The target's only histidine sat in a helix at the site considered here, offering a ring that could both pack against neighbors and form hydrogen bonds. The target was a DUF2913 family protein from Yersiniaceae, possibly a single domain of it, and the binder was a 63-residue minibinder. All structures, and every gain, loss or lack of change in binding, were computational estimates rather than measurements.

Target sequence: MSRYPTYQNIDVKLKSHLAYVRRSCSGDIRQQSDLFRLTYTLESLKTLGWRNELVTPAEWDSGAFDGVGPAVYVIKAALQSAFTNQGRLITPLAFKVAGDTQTVVEALTINNLTANGSGNIVTLKPQP

Starting binder: MTIRERWKKIMLEVVEVKRLFLERFGIDLENLNISVSFDSLEEKLKEAKKELKKLEKEKKAKQ

This is the structural model for those sequences.
Amino acid sequence: MSRYPTYQNIDVKLKSHLAYVRRSCSGDIRQQSDLFRLTYTLESLKTLGWRNELVTPAEWDSGAFDGVGPAVYVIKAALQSAFTNQGRLITPLAFKVAGDTQTVVEALTINNLTANGSGNIVTLKPQP
Amino acid sequence: MTIRERWKKIMLEVVEVKRLFLERFGIDLENLNISVSFDSLEEKLKEAKKELKKLEKEKKAKQ
């Protein structure tokens, strides 16, 4: 029975979300959500000296990413709209790469994400 | 601490903070868990916890 009549689905929703989070942290990387695998990949690249940044569309269009060291950039709004609340990727998500794009593609692919590189853009694609 | 262990810690905190906002104020923090780094997620959590305390104080002041 729900504790809050107006919010009776909240208790079920929160329990489901908690169970999901616990499963996503405990199992084989291949069984984790797309969001977990993306975050894991970016944190792994960070240990190799990569930076990752959220940018605006204006910053993305400006091309002002000539920083020292390798980096990955993504539009904040695109990141937020690309995932469900459970962390499943539902639209393609583009990253601008300052540095070796193949390193980024390989890192994503090792963690079972589907990614393509073209020029300095790496695009993460939803899996069927 | 490993990346996996840090992820677990952060995401459990995300779930708890989302729970408190929903249960106490009916506010759904839909995008709290979406970021590109653990440091960014932890800063979002810190900010959310400050806002939670502010809202709780305002609620008590009206009682």
């Amino acid at each position: 029975m729900s504790r809050y009549p107006t919010y009776q689905n909240i208790d079920v929703k929160l329990k489901s979300h908690l169970a999901y989070v616990r499963r996503s942290c405990s199992g084989d990387i291949r069984q984790q959500s797309d969001l977990f695998r993306l975050t894991y990949t970016l944190e792994s690249l960070k240990t190799l000296g990569w930076r990752n940044e959220l940018v605006t569309p204006a910053e993305w269009d400006s091309g002002a990413f000539d920083g020292v060291g390798p980096a990955v950039y993504v539009i904040k709004a695109a990141l937020q709209s690309a995932f469900t609340n459970q962390g499943r990727l539902i639209t393609p998500l583009a990253f601008k790469v300052a540095g070796d794009t193949q390193t980024v593609v390989e890192a994503l692919t090792i963690n079972n994400l589907t990614a393509n590189g073209s020029g300095n853009i790496v695009t993460l694609k939803p899996q069927p | 601490m490993t990346i996996r262990e840090r992820w677990k810690k952060i995401m459990l905190e995300v779930v708890e903070v989302k729970r408190l906002f929903l249960e106490r104020f009916g506010i759904d923090l839909e995008n709290l868990n979406i970021s590109v780094s653990f440091d960014s997620l932890e800063e979002k959590l810190k900010e959310a916890k400050k806002e939670l305390k502010k809202l709780e104080k305002e609620k008590k002041a009206k009682q």

Each trial made replacements in the parent, meaning the best design up to that point. The starting binder could not be placed on the target with confidence.

## Trial 1: N31G and S37N

The predicted verdict on N31G with S37N was reduced binding. Both positions lay in the binder's loop. Neither parent nor variant had a reliable pose, so contacts could not explain the decline, and the parent was kept.

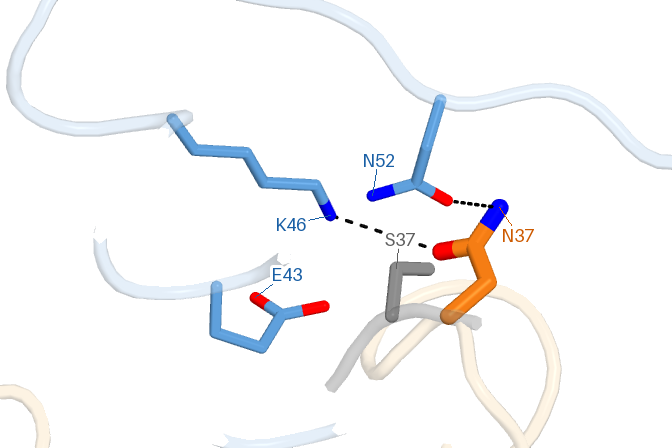
S37N beside target Glu43, Lys46 and Asn52, with the old side chain gray, the new one orange and target residues blue, as in all close-ups. Throughout, dashed lines are the polar contacts of just the one model drawn; the discussion ignores those that don't recur across predictions.

## Trial 2: R4Q, F38L and S40D

When R4Q, F38L and S40D were introduced, the prediction was far tighter binding. A credible pose emerged. Gln4, in the binder's first helix, rested against target Ile29 and Phe36. In the second helix, Leu38 packed against target Thr39 and Glu43, hydrogen-bonding to the latter through its backbone, and Asp40 met target Leu54. No replacement could be credited alone, and all three entered the new parent.

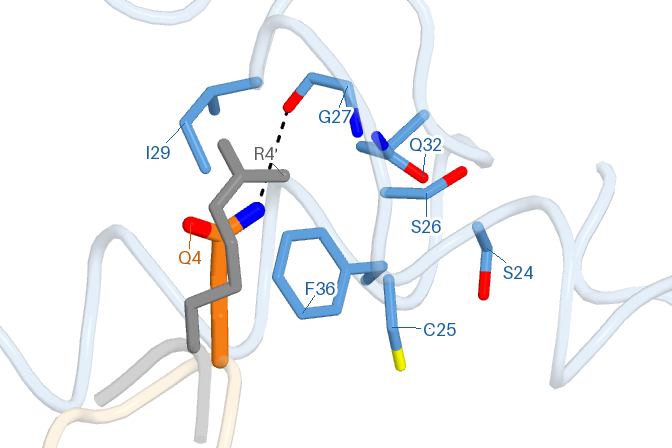
R4Q amid target Ser24, Cys25, Ile29 and Phe36.

## Trial 3: V36Q and L38I

V36Q and L38I were predicted to make the binder hold the target far worse. The pose became uncertain. Binder Val36 had occupied a nonpolar patch formed by target Leu38, Leu42 and Leu79, where glutamine's amide might have lacked partners. Isoleucine's branch near the backbone could also have disturbed position 38. Both were discarded.

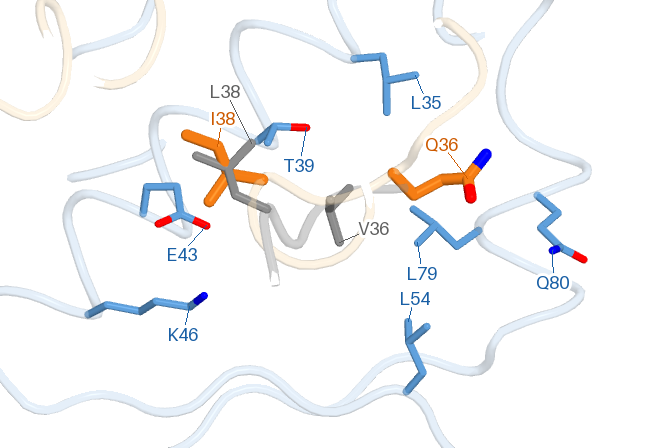
V36Q and L38I near target Thr39, Glu43 and Leu79.

## Trial 4: N33H and S37N

In the computation, N33H with S37N appeared to boost binding. Binder His33 kept asparagine's contact with target His17 and its hydrogen bond to the target Asn85 backbone, and also packed against Asn85. Where Ser37 had only grazed the surface, the longer Asn37 hydrogen-bonded to target Lys46 and the backbone of target Asn52. Binder Arg6 also gained a salt bridge to target Glu43. This variant became the parent.

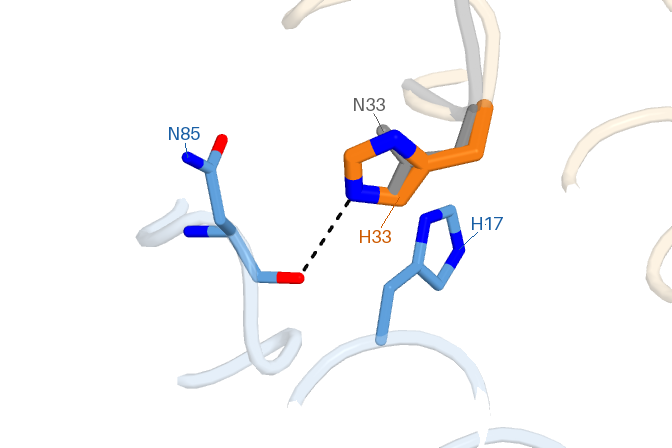
N33H with target His17 and Asn85.

## Trial 5: Q4F, W7R and N37Y

The modelled effect of Q4F, W7R and N37Y on binding was strongly negative. Binder Trp7 had spread across target Tyr20, Val21, Ser24, Cys25, Phe36 and Thr39. Arginine hydrogen-bonded to Tyr20 and Ser24 but packed only against Phe36, perhaps a poor trade on this partly nonpolar surface. Phe4 added contact with target Gln32, while Tyr37 lost the bond to target Lys46. The parent stood.

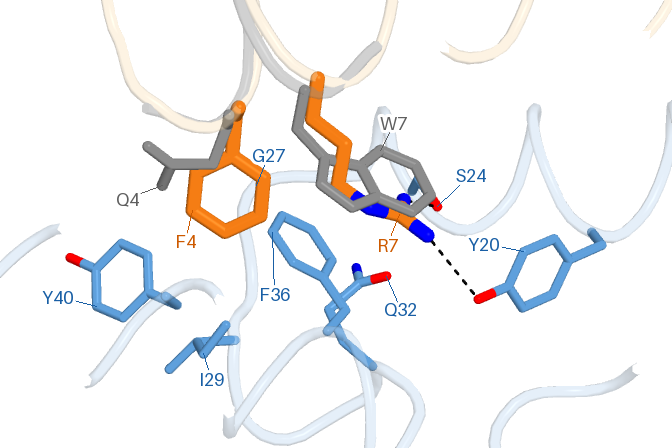
Q4F and W7R near target Tyr20, Ser24, Ile29 and Phe36.

## Trial 6: D28W and V36L

For D28W with V36L, the computed verdict was weaker binding. In the binder's loop, Trp28 lay against target Lys13 and Leu14 instead of Ile10. Leu36 kept target Leu42 but shifted from target Leu38 and Leu79 toward Leu54 and Val74. Its neighbors Ser35 and Asn37 lost hydrogen bonds, suggesting that the added bulk displaced the loop. Neither replacement was retained.

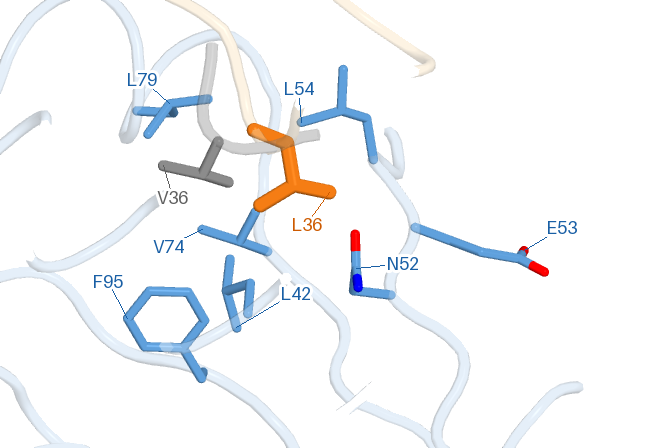
V36L among target Leu42, Leu54, Val74 and Leu79.

## Trial 7: N37G and L38V

Introducing N37G and L38V gave much looser predicted binding. Without a side chain, binder Gly37 lost the hydrogen bonds to target Lys46 and Asn52, and it may have made the loop more flexible. The shorter Val38 still bonded to target Glu43 but no longer packed against target Thr39. The parent was unchanged.

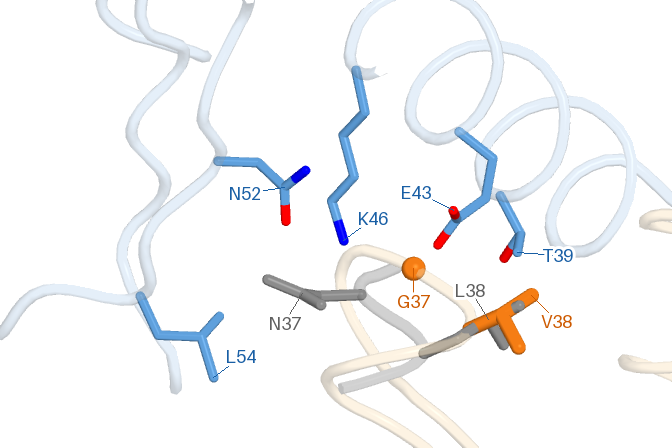
N37G and L38V facing target Thr39, Glu43, Lys46 and Asn52.

## Trial 8: I3Q and L38H

With I3Q and L38H, the binder was expected to engage the target far worse. Gln3, in the first helix, stayed against target Tyr40 and Glu43 and exchanged packing on target Ser44 for a hydrogen bond. His38 lost target Thr39, and binder Arg6 lost its salt bridge. Polar groups may have suited these positions less than aliphatic ones, and the pair was dropped.

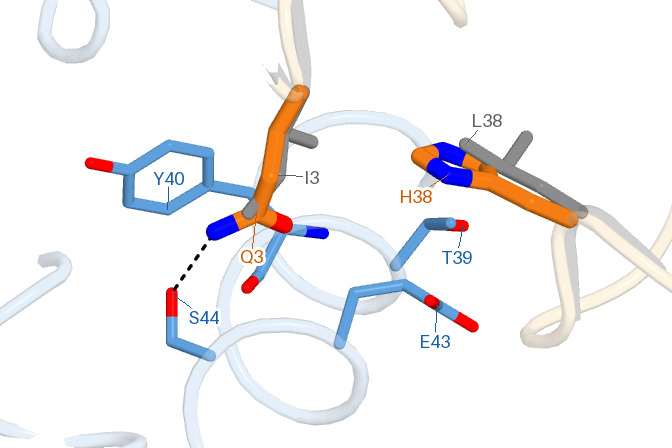
I3Q and L38H near target Thr39, Tyr40, Glu43 and Ser44.

## Trial 9: E30R, L38F and D39F

E30R, L38F and D39F appeared to compromise modelled binding severely. No dependable pose remained. The replacements put a positive charge near target Lys13, restored the starting phenylalanine at binder position 38, and removed the acid that had formed a salt bridge with target Lys46. Any of these could have contributed, and none was kept.

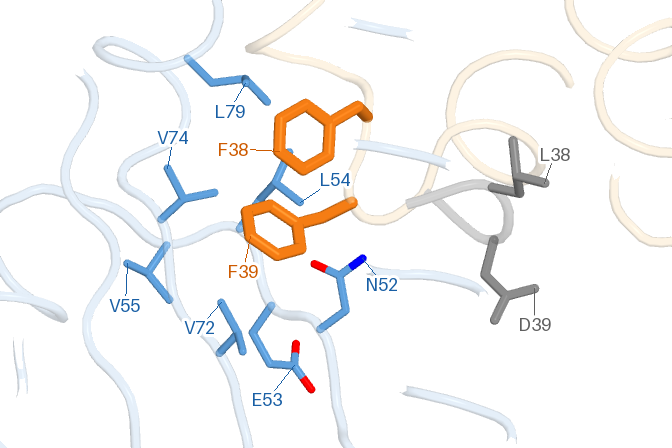
L38F and D39F, laid onto the parent's pose, near target Asn52, Leu54 and Leu79.

## Trial 10: V15E and V36F

The predicted effect of V15E with V36F was sharply negative. Binder Phe36 retained valine's leucine partners and reached further, to target Leu54, Val74 and Phe95. However, binder Trp7 and Met11 lost contact with target Val21, so the ring may have shifted the first helix. Glu15 also put a charge where valine had touched target Leu18, a contact that disappeared. The parent remained.

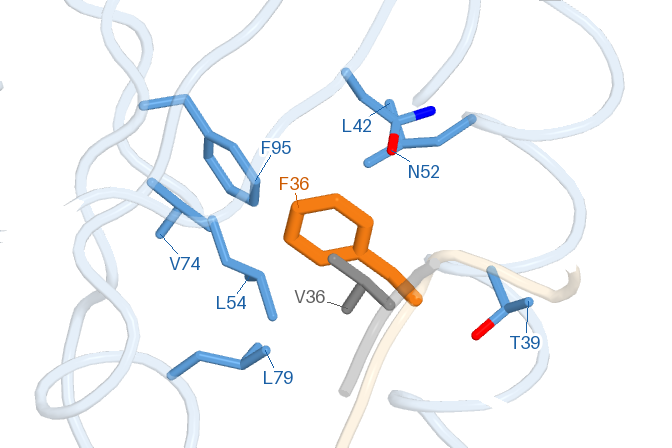
V36F among target Leu42, Leu54, Val74, Leu79 and Phe95.

## Trial 11: K8I and M11E

The verdict computed for K8I with M11E was reduced binding. In the binder's first helix, Ile8 touched target Cys25 as lysine had. Glu11 gained a hydrogen bond to target His17 but placed a carboxylate against target Val21, probably a less suitable partner than methionine. Binder Trp7 also lost target Cys25. Both replacements were set aside.

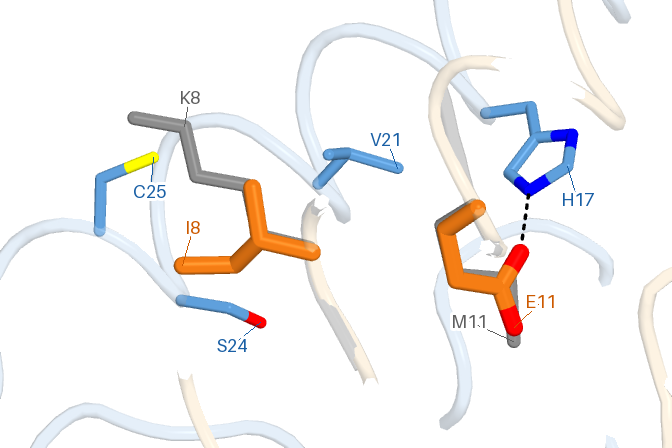
K8I and M11E beside target His17, Val21 and Cys25.

## Trial 12: Q4R, W7F and N37S

When Q4R, W7F and N37S went in, predicted binding held about steady. Binder Phe7 covered only target Ser24 and Phe36, and Ser37 lost asparagine's hydrogen bonds. Arg4, though, bonded to the backbone of target Ser24 and Gly27 and packed against Cys25 and Ser26, possibly making up the difference. Thus neither Trp7 nor Asn37 was indispensable here. The parent was kept.

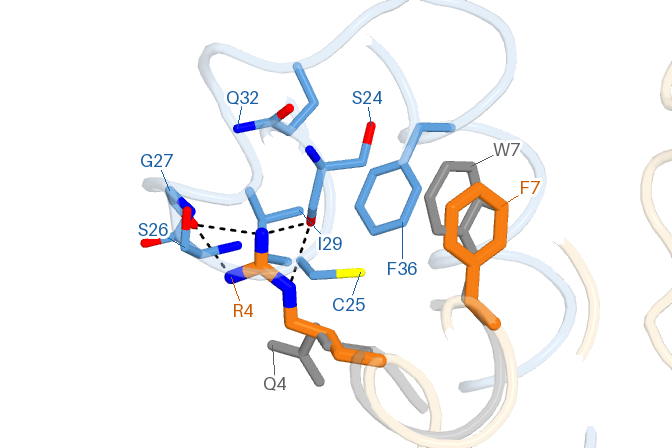
Q4R and W7F near target Ser24, Cys25, Gly27 and Phe36.

## Trial 13: D28F and H33T

D28F and H33T made the binder a much poorer partner in the prediction. Like tryptophan earlier, binder Phe28 left target Ile10 for Lys13 and Leu14. The smaller Thr33 still touched target His17 but lost both packing and hydrogen bonding with target Asn85, plausibly freeing that part of the loop. Neither was carried forward.

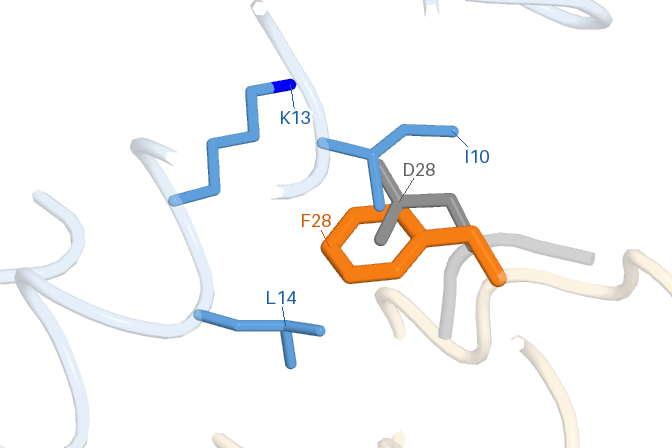
D28F with target Ile10, Lys13 and Leu14.

## Trial 14: E30D and K44Q

E30D with K44Q appeared roughly neutral in the computation. Binder Asp30 formed a salt bridge with target Lys13, which glutamate had only brushed. Gln44, in the second helix, removed a positive charge near target Lys76. Both changes looked electrostatically sensible, but such charges may have been screened by water. The parent stayed.

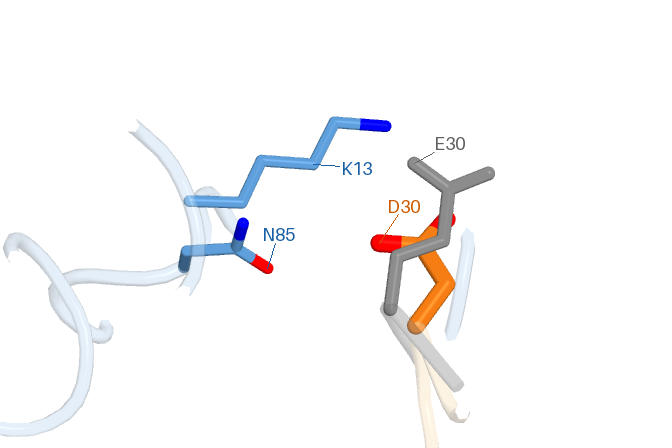
E30D with target Lys13 and Asn85.

## Trial 15: K8H, V15L and I34L

The effect of K8H, V15L and I34L on predicted binding was essentially neutral. Binder His8 added target Val21 to its Cys25 contact, and Leu15 preserved valine's packing against target His17 and Leu18. In the loop, Leu34 kept target Gln80 but lost Leu79. These small changes may have balanced out, and the parent was retained.

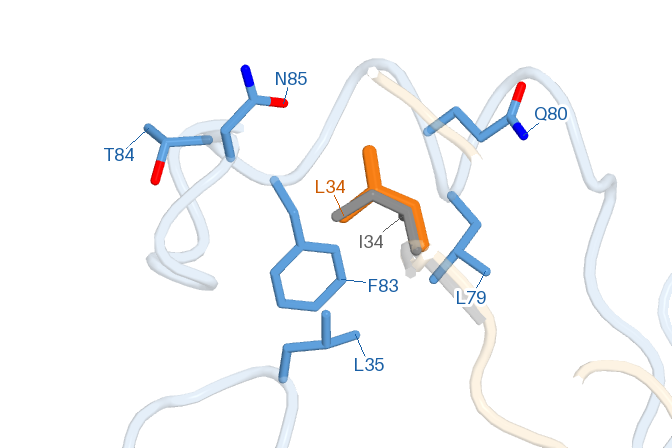
I34L near target Leu35, Leu79, Gln80 and Phe83.

## Trial 16: D28Q and H33Y

For D28Q with H33Y, the modelled verdict was diminished binding. Binder Gln28 made no lasting target contact. Tyr33 still met target His17 and hydrogen-bonded to target Asn85, but it lost histidine's packing there and the bond to that residue's backbone. Binder Lys18 also came away from His17, perhaps because of the larger ring. The pair was rejected.

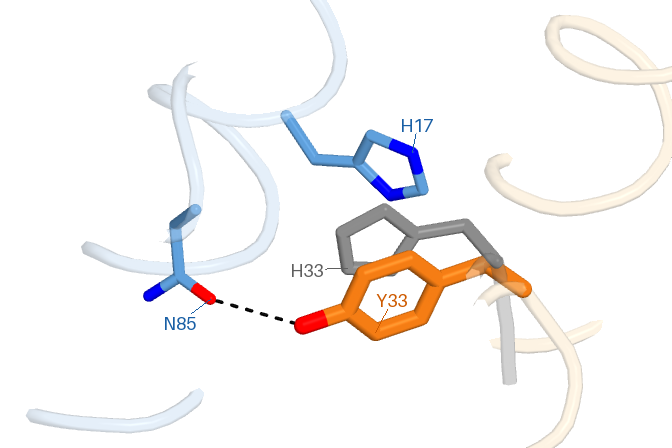
H33Y beside target His17 and Asn85.

## Trial 17: N31G and S35N

Introducing N31G and S35N led to tighter predicted binding. Asn31 had scarcely touched the target, whereas binder Gly31 made a backbone hydrogen bond to target Gln80. Asn35 gave up serine's backbone bond to target Thr39, but binder Ile34 gained packing against target Leu35 and Phe83. Glycine's freedom may have let the loop settle closer, although it had accompanied a decline in trial 1, before a reliable pose existed. Both replacements entered the new parent.

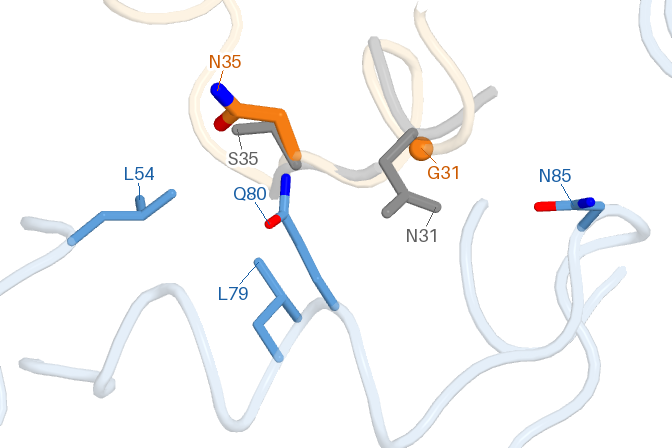
N31G and S35N near target Leu54, Leu79, Gln80 and Asn85.

## Trial 18: Q4Y, K18N and L38H

Q4Y, K18N and L38H were predicted to make the binder attach far less well. The pose was no longer trustworthy. Tyr4 added bulk beside target Ile29 and Phe36, Asn18 shortened a side chain that had bonded to target His17, and histidine again replaced binder Leu38. Their shares of the loss could not be separated, and the parent stood.

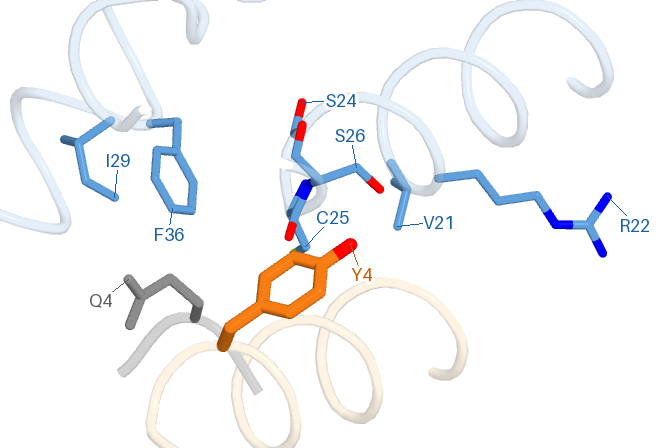
Q4Y, laid onto the parent's pose, near target Cys25, Ile29 and Phe36.

## Trial 19: M11W and L38K

M11W with L38K appeared to weaken computed binding greatly. Again no reliable pose was found. Tryptophan may have been too bulky where binder Met11 met target Val21, and Lys38 put a charge where leucine had packed against target Thr39 and Glu43. Both were discarded.

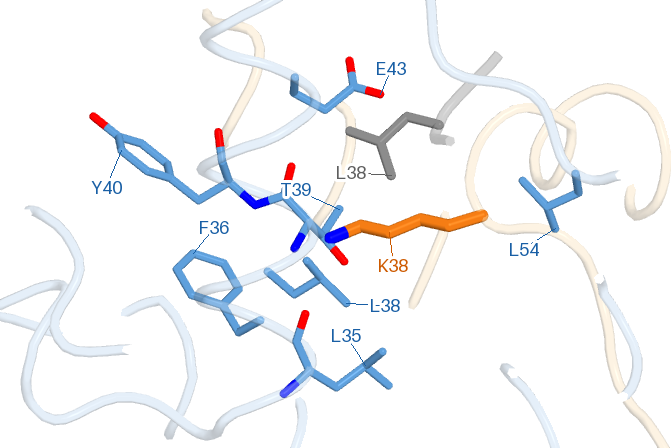
L38K, laid onto the parent's pose, near target Thr39, Tyr40 and Glu43.

## What the predictions favored

The best design came from trial 17 and carried R4Q, N31G, N33H, S35N, S37N, F38L and S40D. It had a confidently modelled interface and was predicted to bind far better than the start.

Final binder: MTIQERWKKIMLEVVEVKRLFLERFGIDLEGLHINVNLDDLEEKLKEAKKELKKLEKEKKAKQ

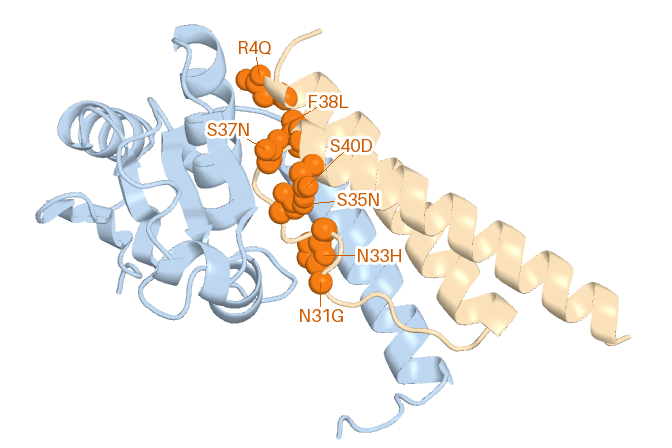
The final complex, with the target pale blue, the binder pale orange and side chains that differ from the start as orange spheres.

Because replacements always came in groups, preferences at single positions remained inferences. Along the binder's first helix, the predictions favored largely nonpolar packing: Ile3 against target Tyr40, an aromatic residue at 7 against target Phe36, and uncharged side chains at 11 and 15 against target Val21 and Leu18. Position 4 accepted glutamine, or arginine alongside Phe7.

In the binder's loop, they favored glycine at 31 near target Gln80, histidine at 33 against target His17 and Asn85, an aliphatic residue at 34, and compact valine at 36 on the target's leucine patch. Asn37 supplied hydrogen bonds to target Lys46 and Asn52. In the second helix, leucine at 38 was the most consistent preference, since every variant replacing it fared far worse. Binder Arg6, Glu30 and Asp39 complemented the charges of target Glu43, Lys13 and Lys46.

The predictions argued against replacing binder Asp28, His33 or Leu38, enlarging Val36, or putting charges at 7, 11 and 15. Extra contacts at one position were no guarantee of improvement, especially when others were lost elsewhere.